A binder at this site has to cover aromatic and aliphatic side chains while also accommodating the arginines and lysines around them. Nonpolar surface rewards close packing, but a charged group that is covered without a partner loses water and gets little in return. The target is a LexA repressor DNA-binding domain-containing protein from a Deltaproteobacteria bacterium, and the binder is a 118-residue nanobody. All structures and binding outcomes here are computational estimates, and none has been measured.

Target sequence: MKGSESTELKVLPPLTKRQAECLTYLFDYFSERRYYPTQREITRQMNLKTNSAATFLEPLYRKGYLKKEPGRSRNINLTTSALEKLRLMGKIKKG

Starting nanobody: QVQLVESGGGLVRPGGSLRLSCAASGSISTFEILGWYRQAPGKQRELVARIKVDGNIKYADSVKGRFTISRDNAKNAVYLQMNSLKPEDTAVYYCNALDVNGGIKSYWGQGTQVTVSS

Predicted starting complex, target first:
Amino acid sequence: MKGSESTELKVLPPLTKRQAECLTYLFDYFSERRYYPTQREITRQMNLKTNSAATFLEPLYRKGYLKKEPGRSRNINLTTSALEKLRLMGKIKKG
Amino acid sequence: QVQLVESGGGLVRPGGSLRLSCAASGSISTFEILGWYRQAPGKQRELVARIKVDGNIKYADSVKGRFTISRDNAKNAVYLQMNSLKPEDTAVYYCNALDVNGGIKSYWGQGTQVTVSS
Repeated sequence: MKGSESTELKVLPPLTKRQAECLTYLFDYFSERRYYPTQREITRQMNLKTNSAATFLEPLYRKGYLKKEPGRSRNINLTTSALEKLRLMGKIKKG
Repeated sequence: QVQLVESGGGLVRPGGSLRLSCAASGSISTFEILGWYRQAPGKQRELVARIKVDGNIKYADSVKGRFTISRDNAKNAVYLQMNSLKPEDTAVYYCNALDVNGGIKSYWGQGTQVTVSS
């Protein structure tokens, strides 16, 4: 069995406003589609020039909000700590 | 690990009704989103209806006013009441649950066939 993400919440470095917008977009997209958007879709959503989705993805990986999943069709996955950030931002409703 | 099993599909004439049920093997009360998707031959799977843990509901435009999603946490079940069925509603219907506790995970049922034909 592959290692699973820790159940312990980690304090992550803060996001810029634009990075938080990108994180929210990833969550909303997955919540409807059950798969993550392409880099082209991210680039368009963030009003960036072609091939610049990495501007937002790299900080999200570095800061611990995203992780890479084994298997190439799923290069993006949200971490448990990202989900808690989204909850604190009001993007995930309390149950 | 939660398992989802759909039932209630079948063959029905245009204008008819069906009620789909999705039985979960465990508690559904904490899933962030519960929903119904459908996939017609040669088409991409699409959202039909979903209900969030806070009670917020969304329907695809093509089914608004005809379909009603509901949940029963005590019975660990999700339902889709489908009225005024059209041939365009013909598809395999899938139940899905999104869990955001301890990571983001999605659970799919095996699907139930709905066929609307004269």

Numbering runs sequentially along each chain, without an antibody scheme, and mutated positions always belong to the binder. On the target, F27, F30, S31, E32, R33, L83 and R87 lie in helices, L78 in a strand, and R34, Y35 and the stretch from K91 to G95 in loops. Each candidate is made from the best design so far and compared with it.

The first candidate changes I to E at position 33, in CDR1, and is inferior by the score. The isoleucine packs against target S31. Glutamate keeps that contact and adds a salt bridge to target R34, but binder S106 loses its hydrogen bond to the same arginine. The new charge pair may not repay the cost of desolvating a carboxylate.

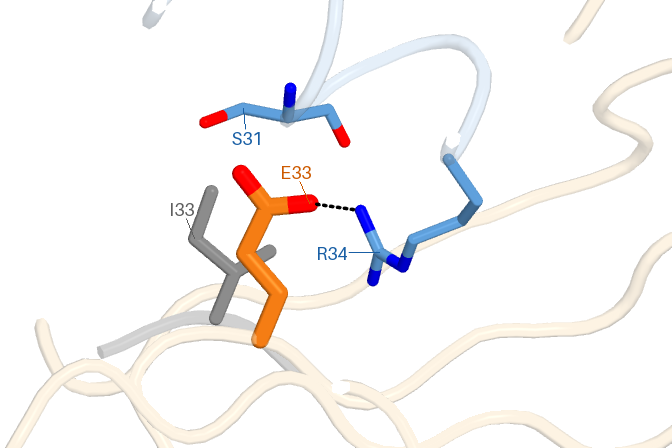
I to E at position 33 beside target S31 and R34, with the old side chain gray, the new one orange and the target's residues blue. The close-ups each come from a single predicted structure, whose polar contacts are dashed; some don't hold up in repeat predictions, and the text doesn't count them.

Two CDR3 mutations, L to I at position 98 and I to L at position 104, are together computed to be strongly unfavorable. Binder L98 normally lies against target F30, S31 and R34, and binder I104 against F27, F30, L78 and L83. The candidate cannot be placed reliably on the target. Since only side-chain branching changes, shape probably matters at one or both positions.

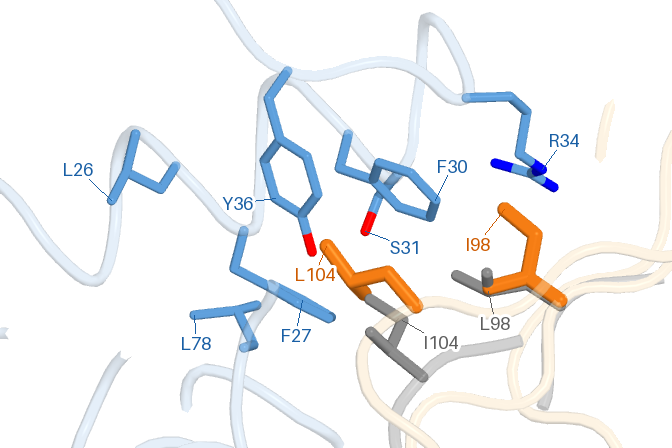
L to I at position 98 and I to L at position 104, overlaid on the earlier design's pose near target F27, F30, R34 and L78.

Changing N to R at position 96, in CDR3, gives an inferior score. Asparagine packs on target R34 and hydrogen-bonds to it, whereas arginine bonds to the backbone of target F30 and S31. Binder Y37 and S106 also lose their hydrogen bonds to R34, and binder R45 comes close to that like charge. The surroundings of R34 appear to become less hospitable.

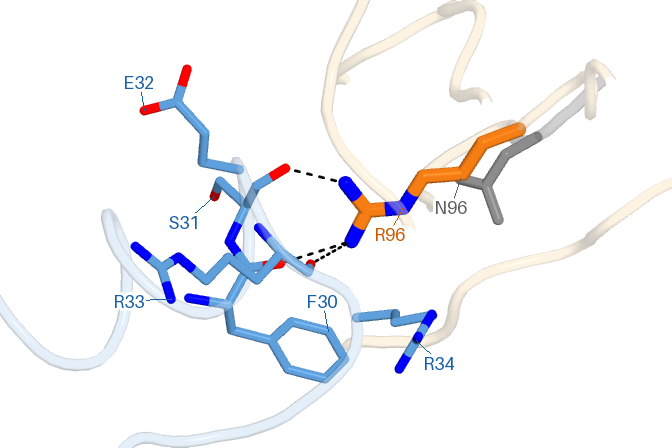
N to R at position 96, with target F30, S31 and R34.

The next candidate combines E to R at position 32, in CDR1, with G to L at position 102, in CDR3, and is far inferior by the score. Binder E32 only grazes target I92 and K93, and binder G102 grazes T80. No dependable binding geometry emerges. Repulsion from K93 and the loss of a flexible glycine are both plausible causes.

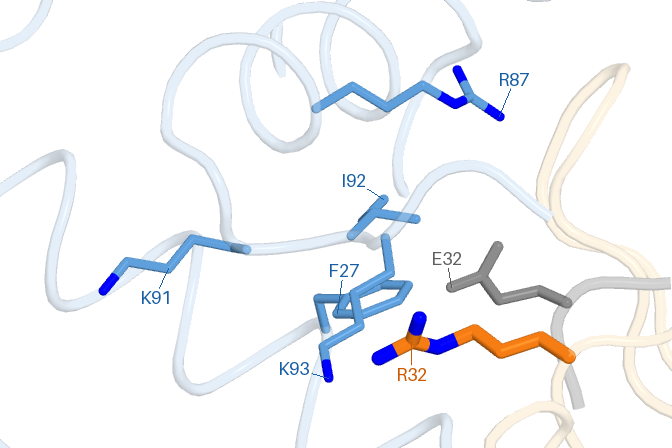
E to R at position 32, near target R87, I92 and K93.

E to K at position 32 with G to A at position 102 is also computed to be strongly unfavorable, and again the placement is uncertain. Even a methyl group can strain a loop that relies on glycine's backbone angles. However, this candidate too puts a positive charge near the target's lysines, so the two explanations remain entangled.

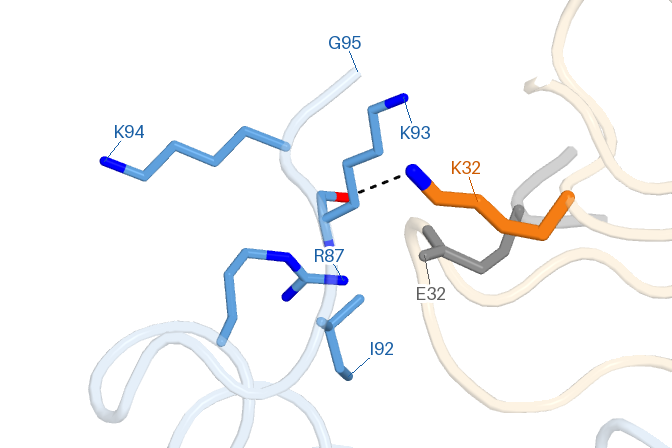
E to K at position 32, near target I92, K93 and K94.

Pairing I to F at position 33 with I to V at position 104 is computed to be unfavorable. The model cannot settle on a complex. Phenylalanine may crowd target S31, or the shorter valine may underfill the nonpolar patch around target F27 and F30.

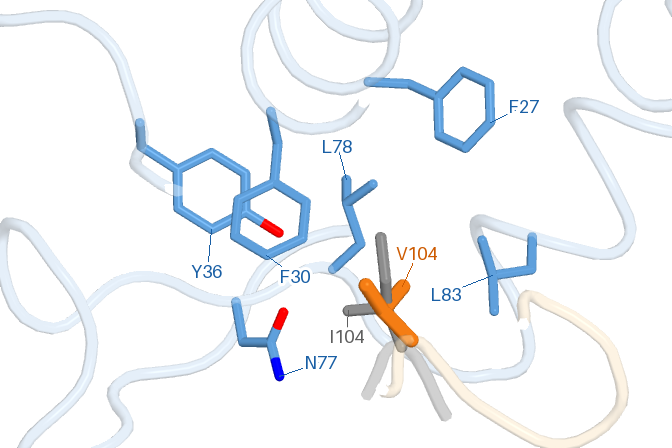
I to V at position 104, among target F27, F30, L78 and L83.

A candidate with I to S at position 33 and A to F at position 97, in CDR3, is superior by the score. In place of packing on target S31, residue 33 now hydrogen-bonds to target R34 through both its backbone and its side chain. Binder F97 just brushes R34, which the alanine does not steadily reach, and binder S106 gives up its hydrogen bond. Serine offers a neutral partner for the arginine, although phenylalanine could also help by supporting CDR3, and their effects are not separated. Both mutations are carried forward in the best design so far.

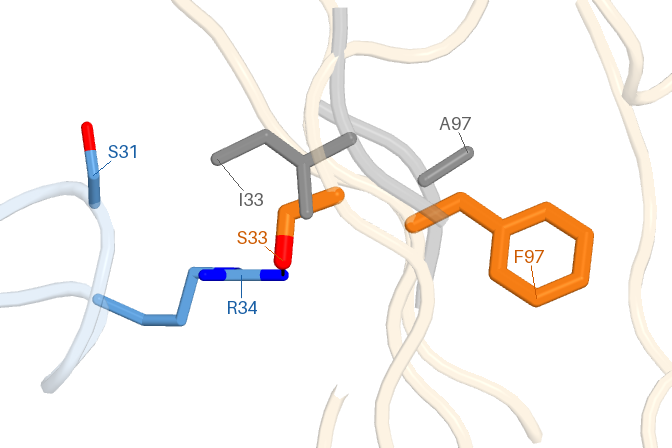
I to S at position 33 and A to F at position 97, with target S31 and R34.

Changing S to W at position 33 and I to M at position 104 makes the design far inferior by the score. The predicted arrangement is unreliable. Tryptophan replaces the hydroxyl that bonds to target R34 with a bulky ring, while methionine brings a more flexible chain to the nonpolar patch. Either could be responsible.

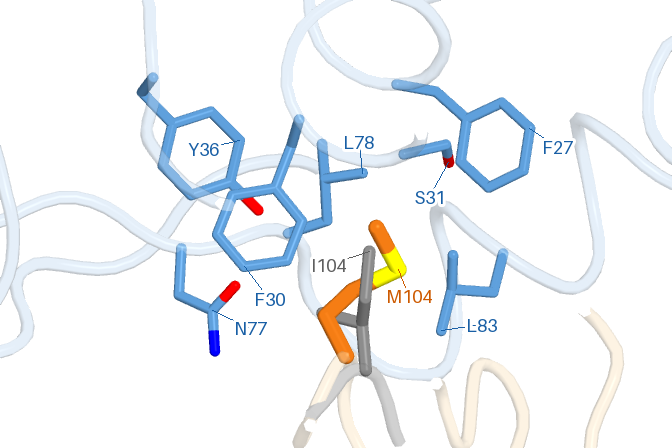
I to M at position 104, with target F27, F30, L78 and L83.

On its own, I to L at position 104 is computed to be about neutral and is not kept. Leucine retains the contacts with target F27, F30, L78 and L83 and adds Y36, while binder R50 gains a salt bridge to target E32. The patch seems to accept either isomer. This points to position 98 as the problem in the earlier pair, though the background has since changed.

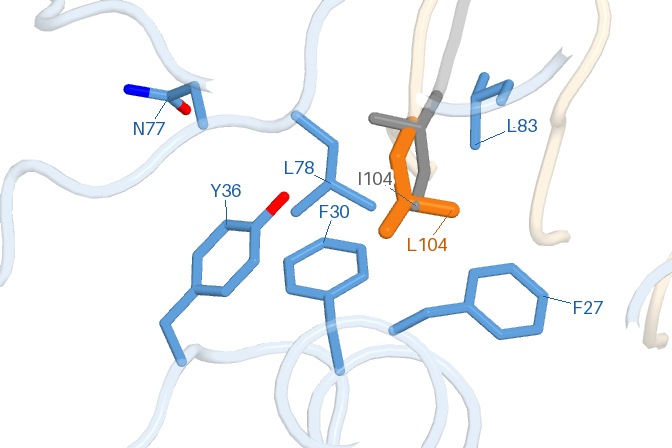
I to L at position 104, with target F27, F30, Y36, L78 and L83.

L to R at position 98 is computed to be strongly unfavorable. Leucine's packing on target F30, S31 and R34 gives way to a complex with no well-defined orientation. A long cation probably suits neither the phenyl ring nor the neighboring arginine.

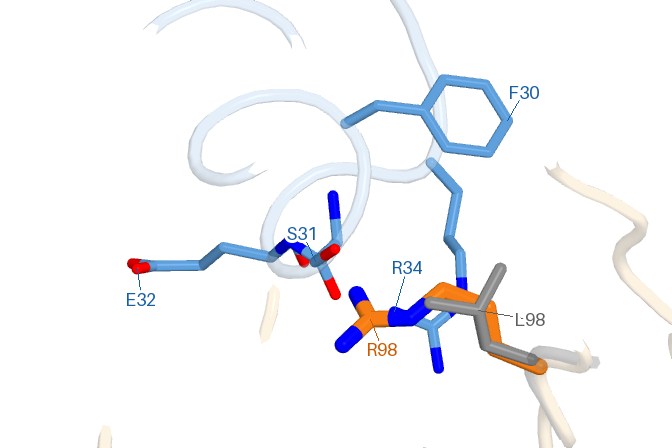
L to R at position 98, overlaid on the earlier design's pose beside target F30, S31 and R34.

The score is inferior for L to F at position 98 combined with S to T at position 106, also in CDR3. Phenylalanine keeps leucine's contacts and reaches target F27, and threonine packs on target F30 where serine only skims R34. Meanwhile, binder I104 loses F27 and binder S33 loses its backbone bond to R34. The added bulk seems to displace existing interactions.

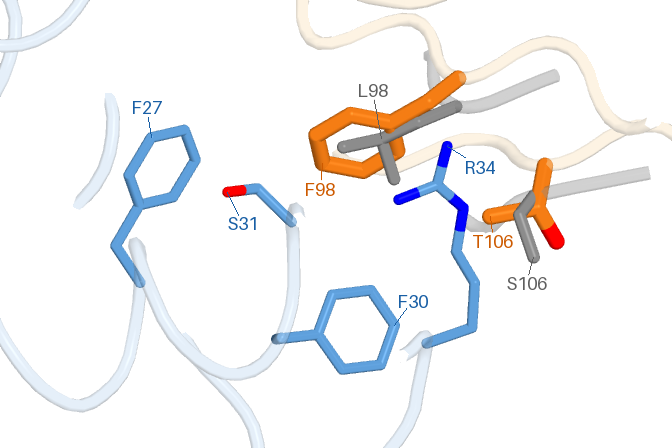
L to F at position 98 and S to T at position 106, with target F27, F30, S31 and R34.

With E to Q at position 32 and L to H at position 98, the candidate is far inferior by the score. Glutamine stays loosely beside target I92 and K93, and histidine keeps target F30 and R34 but loses S31. Backbone hydrogen bonds from binder S33 to R34 and from binder V100 to target R87 disappear. A polar ring may be a poor substitute for leucine, but glutamine could share the blame.

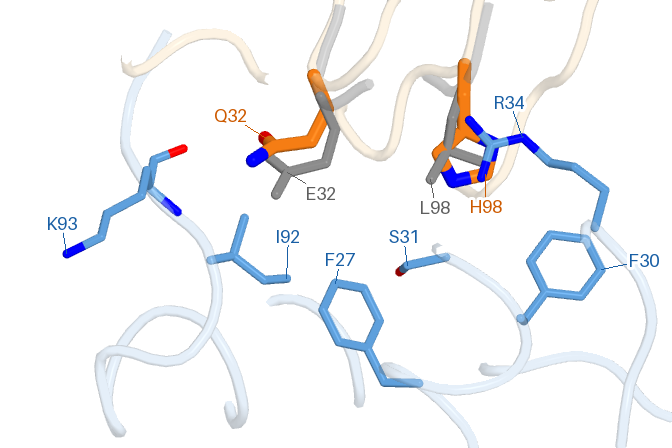
E to Q at position 32 and L to H at position 98, with target F30, S31, R34, I92 and K93.

L to G at position 98 together with K to S at position 105, in CDR3, is computed to be strongly unfavorable. No trustworthy complex is predicted. Binder K105 has only a glancing contact with target R72, so removing the leucine side chain from target F30 is the likelier cause, though it is not tested alone.

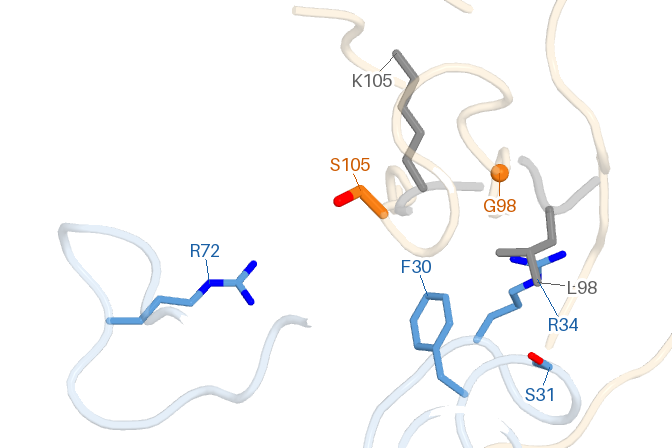
L to G at position 98 and K to S at position 105, with target F30, S31, R34 and R72.

The single mutation S to R at position 106 yields a far inferior score. Serine sits at the edge of target R34, and with arginine there the binder's placement becomes uncertain. A position that contributes little contact may still have no room for a large, like-charged group.

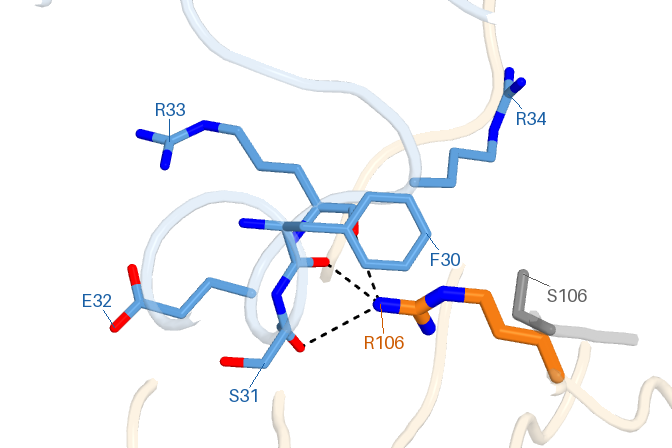
S to R at position 106, near target F30 and R34.

N to M at position 96 is computed to be strongly unfavorable. Methionine cannot reproduce the amide's hydrogen bond to target R34, and the model finds no convincing fit. Taken with the arginine result, this suggests that the position needs a compact hydrogen-bond acceptor.

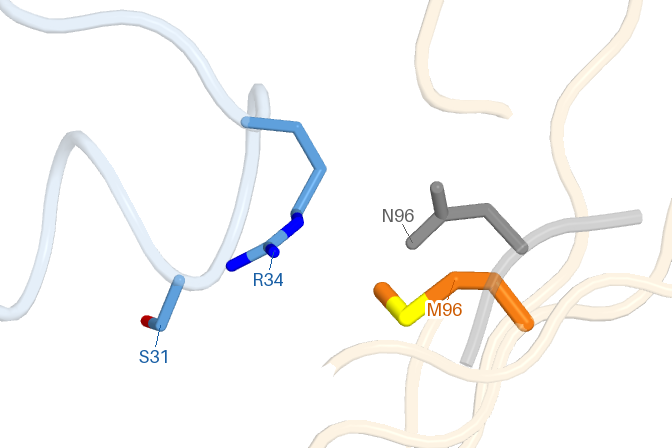
N to M at position 96, with target S31 and R34.

For V to I at position 53, in CDR2, the score is essentially unchanged, so valine stays. Valine packs on target K93, which isoleucine touches only lightly, and binder S33 loses its backbone bond to target R34. The contacts do not explain why these losses cost so little.

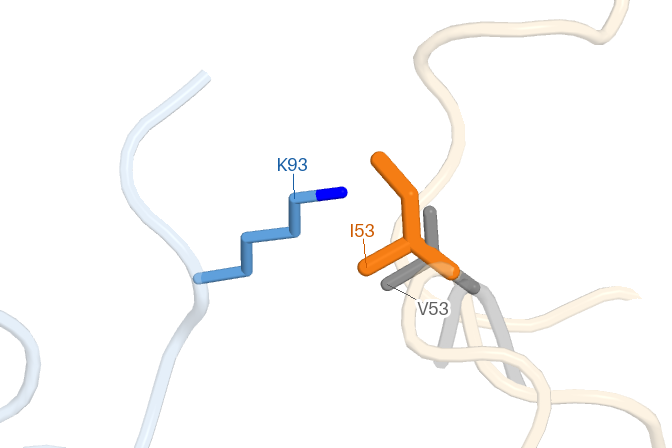
V to I at position 53, beside target K93.

Changing E to Y at position 32 is computed to be favorable. Glutamate makes only marginal contact with target F27, I92 and K93, whereas tyrosine packs on all three and hydrogen-bonds to the K93 backbone. Its ring plausibly fills the space between the helix and the loop while its hydroxyl finds a polar partner. Elsewhere, binder R50 gains a salt bridge to target E32, against which binder L47 and K58 no longer pack. Y32 joins S33 and F97 in the best design so far.

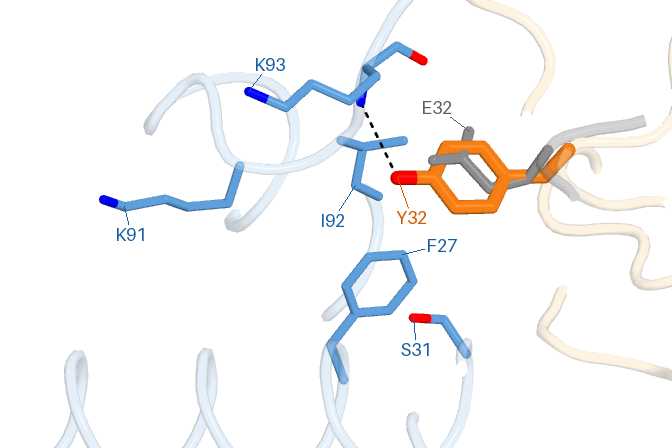
E to Y at position 32, with target F27, I92 and K93.

A candidate carrying D to N at position 54, in CDR2, and N to Q at position 101, in CDR3, is inferior by the score. Aspartate packs on target K93, but asparagine only brushes K94 and G95, and binder Y32 also loses its packing on K93. Residue 101 remains in faint contact with target R87. Losing a negative charge beside the lysines may loosen this loop, although that mutation is not isolated.

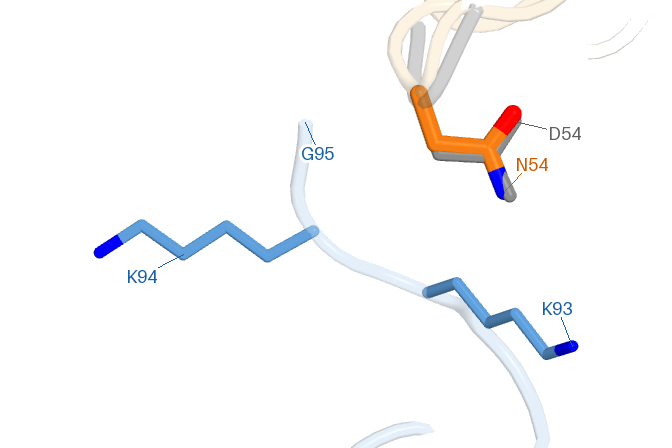
D to N at position 54, near target K93, K94 and G95.

The best design overall carries E to Y at position 32, I to S at position 33 and A to F at position 97. It is far superior to the start by the score, and its predicted interface is of moderate confidence.

Final nanobody: QVQLVESGGGLVRPGGSLRLSCAASGSISTFYSLGWYRQAPGKQRELVARIKVDGNIKYADSVKGRFTISRDNAKNAVYLQMNSLKPEDTAVYYCNFLDVNGGIKSYWGQGTQVTVSS

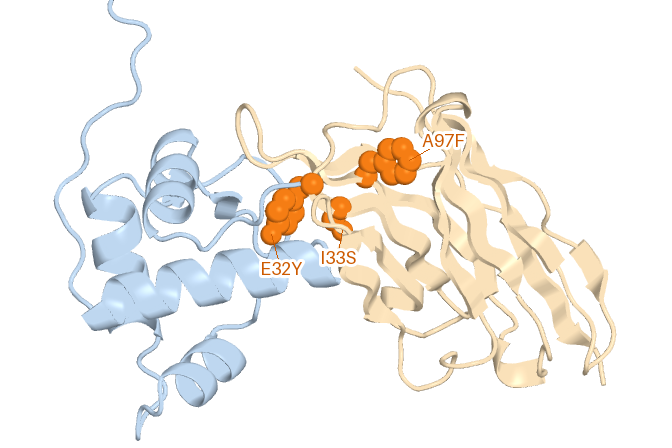
The final complex, with the target pale blue, the binder pale orange and the side chains that differ from the start as orange spheres.

The predictions favor a binder that surrounds target R34 with neutral hydrogen-bond partners, here S33, Y37 and N96, with L98 and W108 packed alongside. S33 is supported only in combination with F97. On the target's nonpolar patch, they favor leucine at binder position 98 against F30, and isoleucine or leucine at 104 against F27, F30, L78 and L83. Tyrosine at 32 is the clearest single gain, linking target F27 to I92 and K93.

At the edges, the modelled interface retains binder R50 and K58 paired with target E32, binder Q44 against Y35, and binder D54 beside K93. The predictions argue against arginine at 96, 98 or 106, methionine at 96 and glutamate at 33, all close to target R34. Large aromatics at 33, positive charges at 32 and replacements for G102 are also suspect, although each appears only alongside another mutation.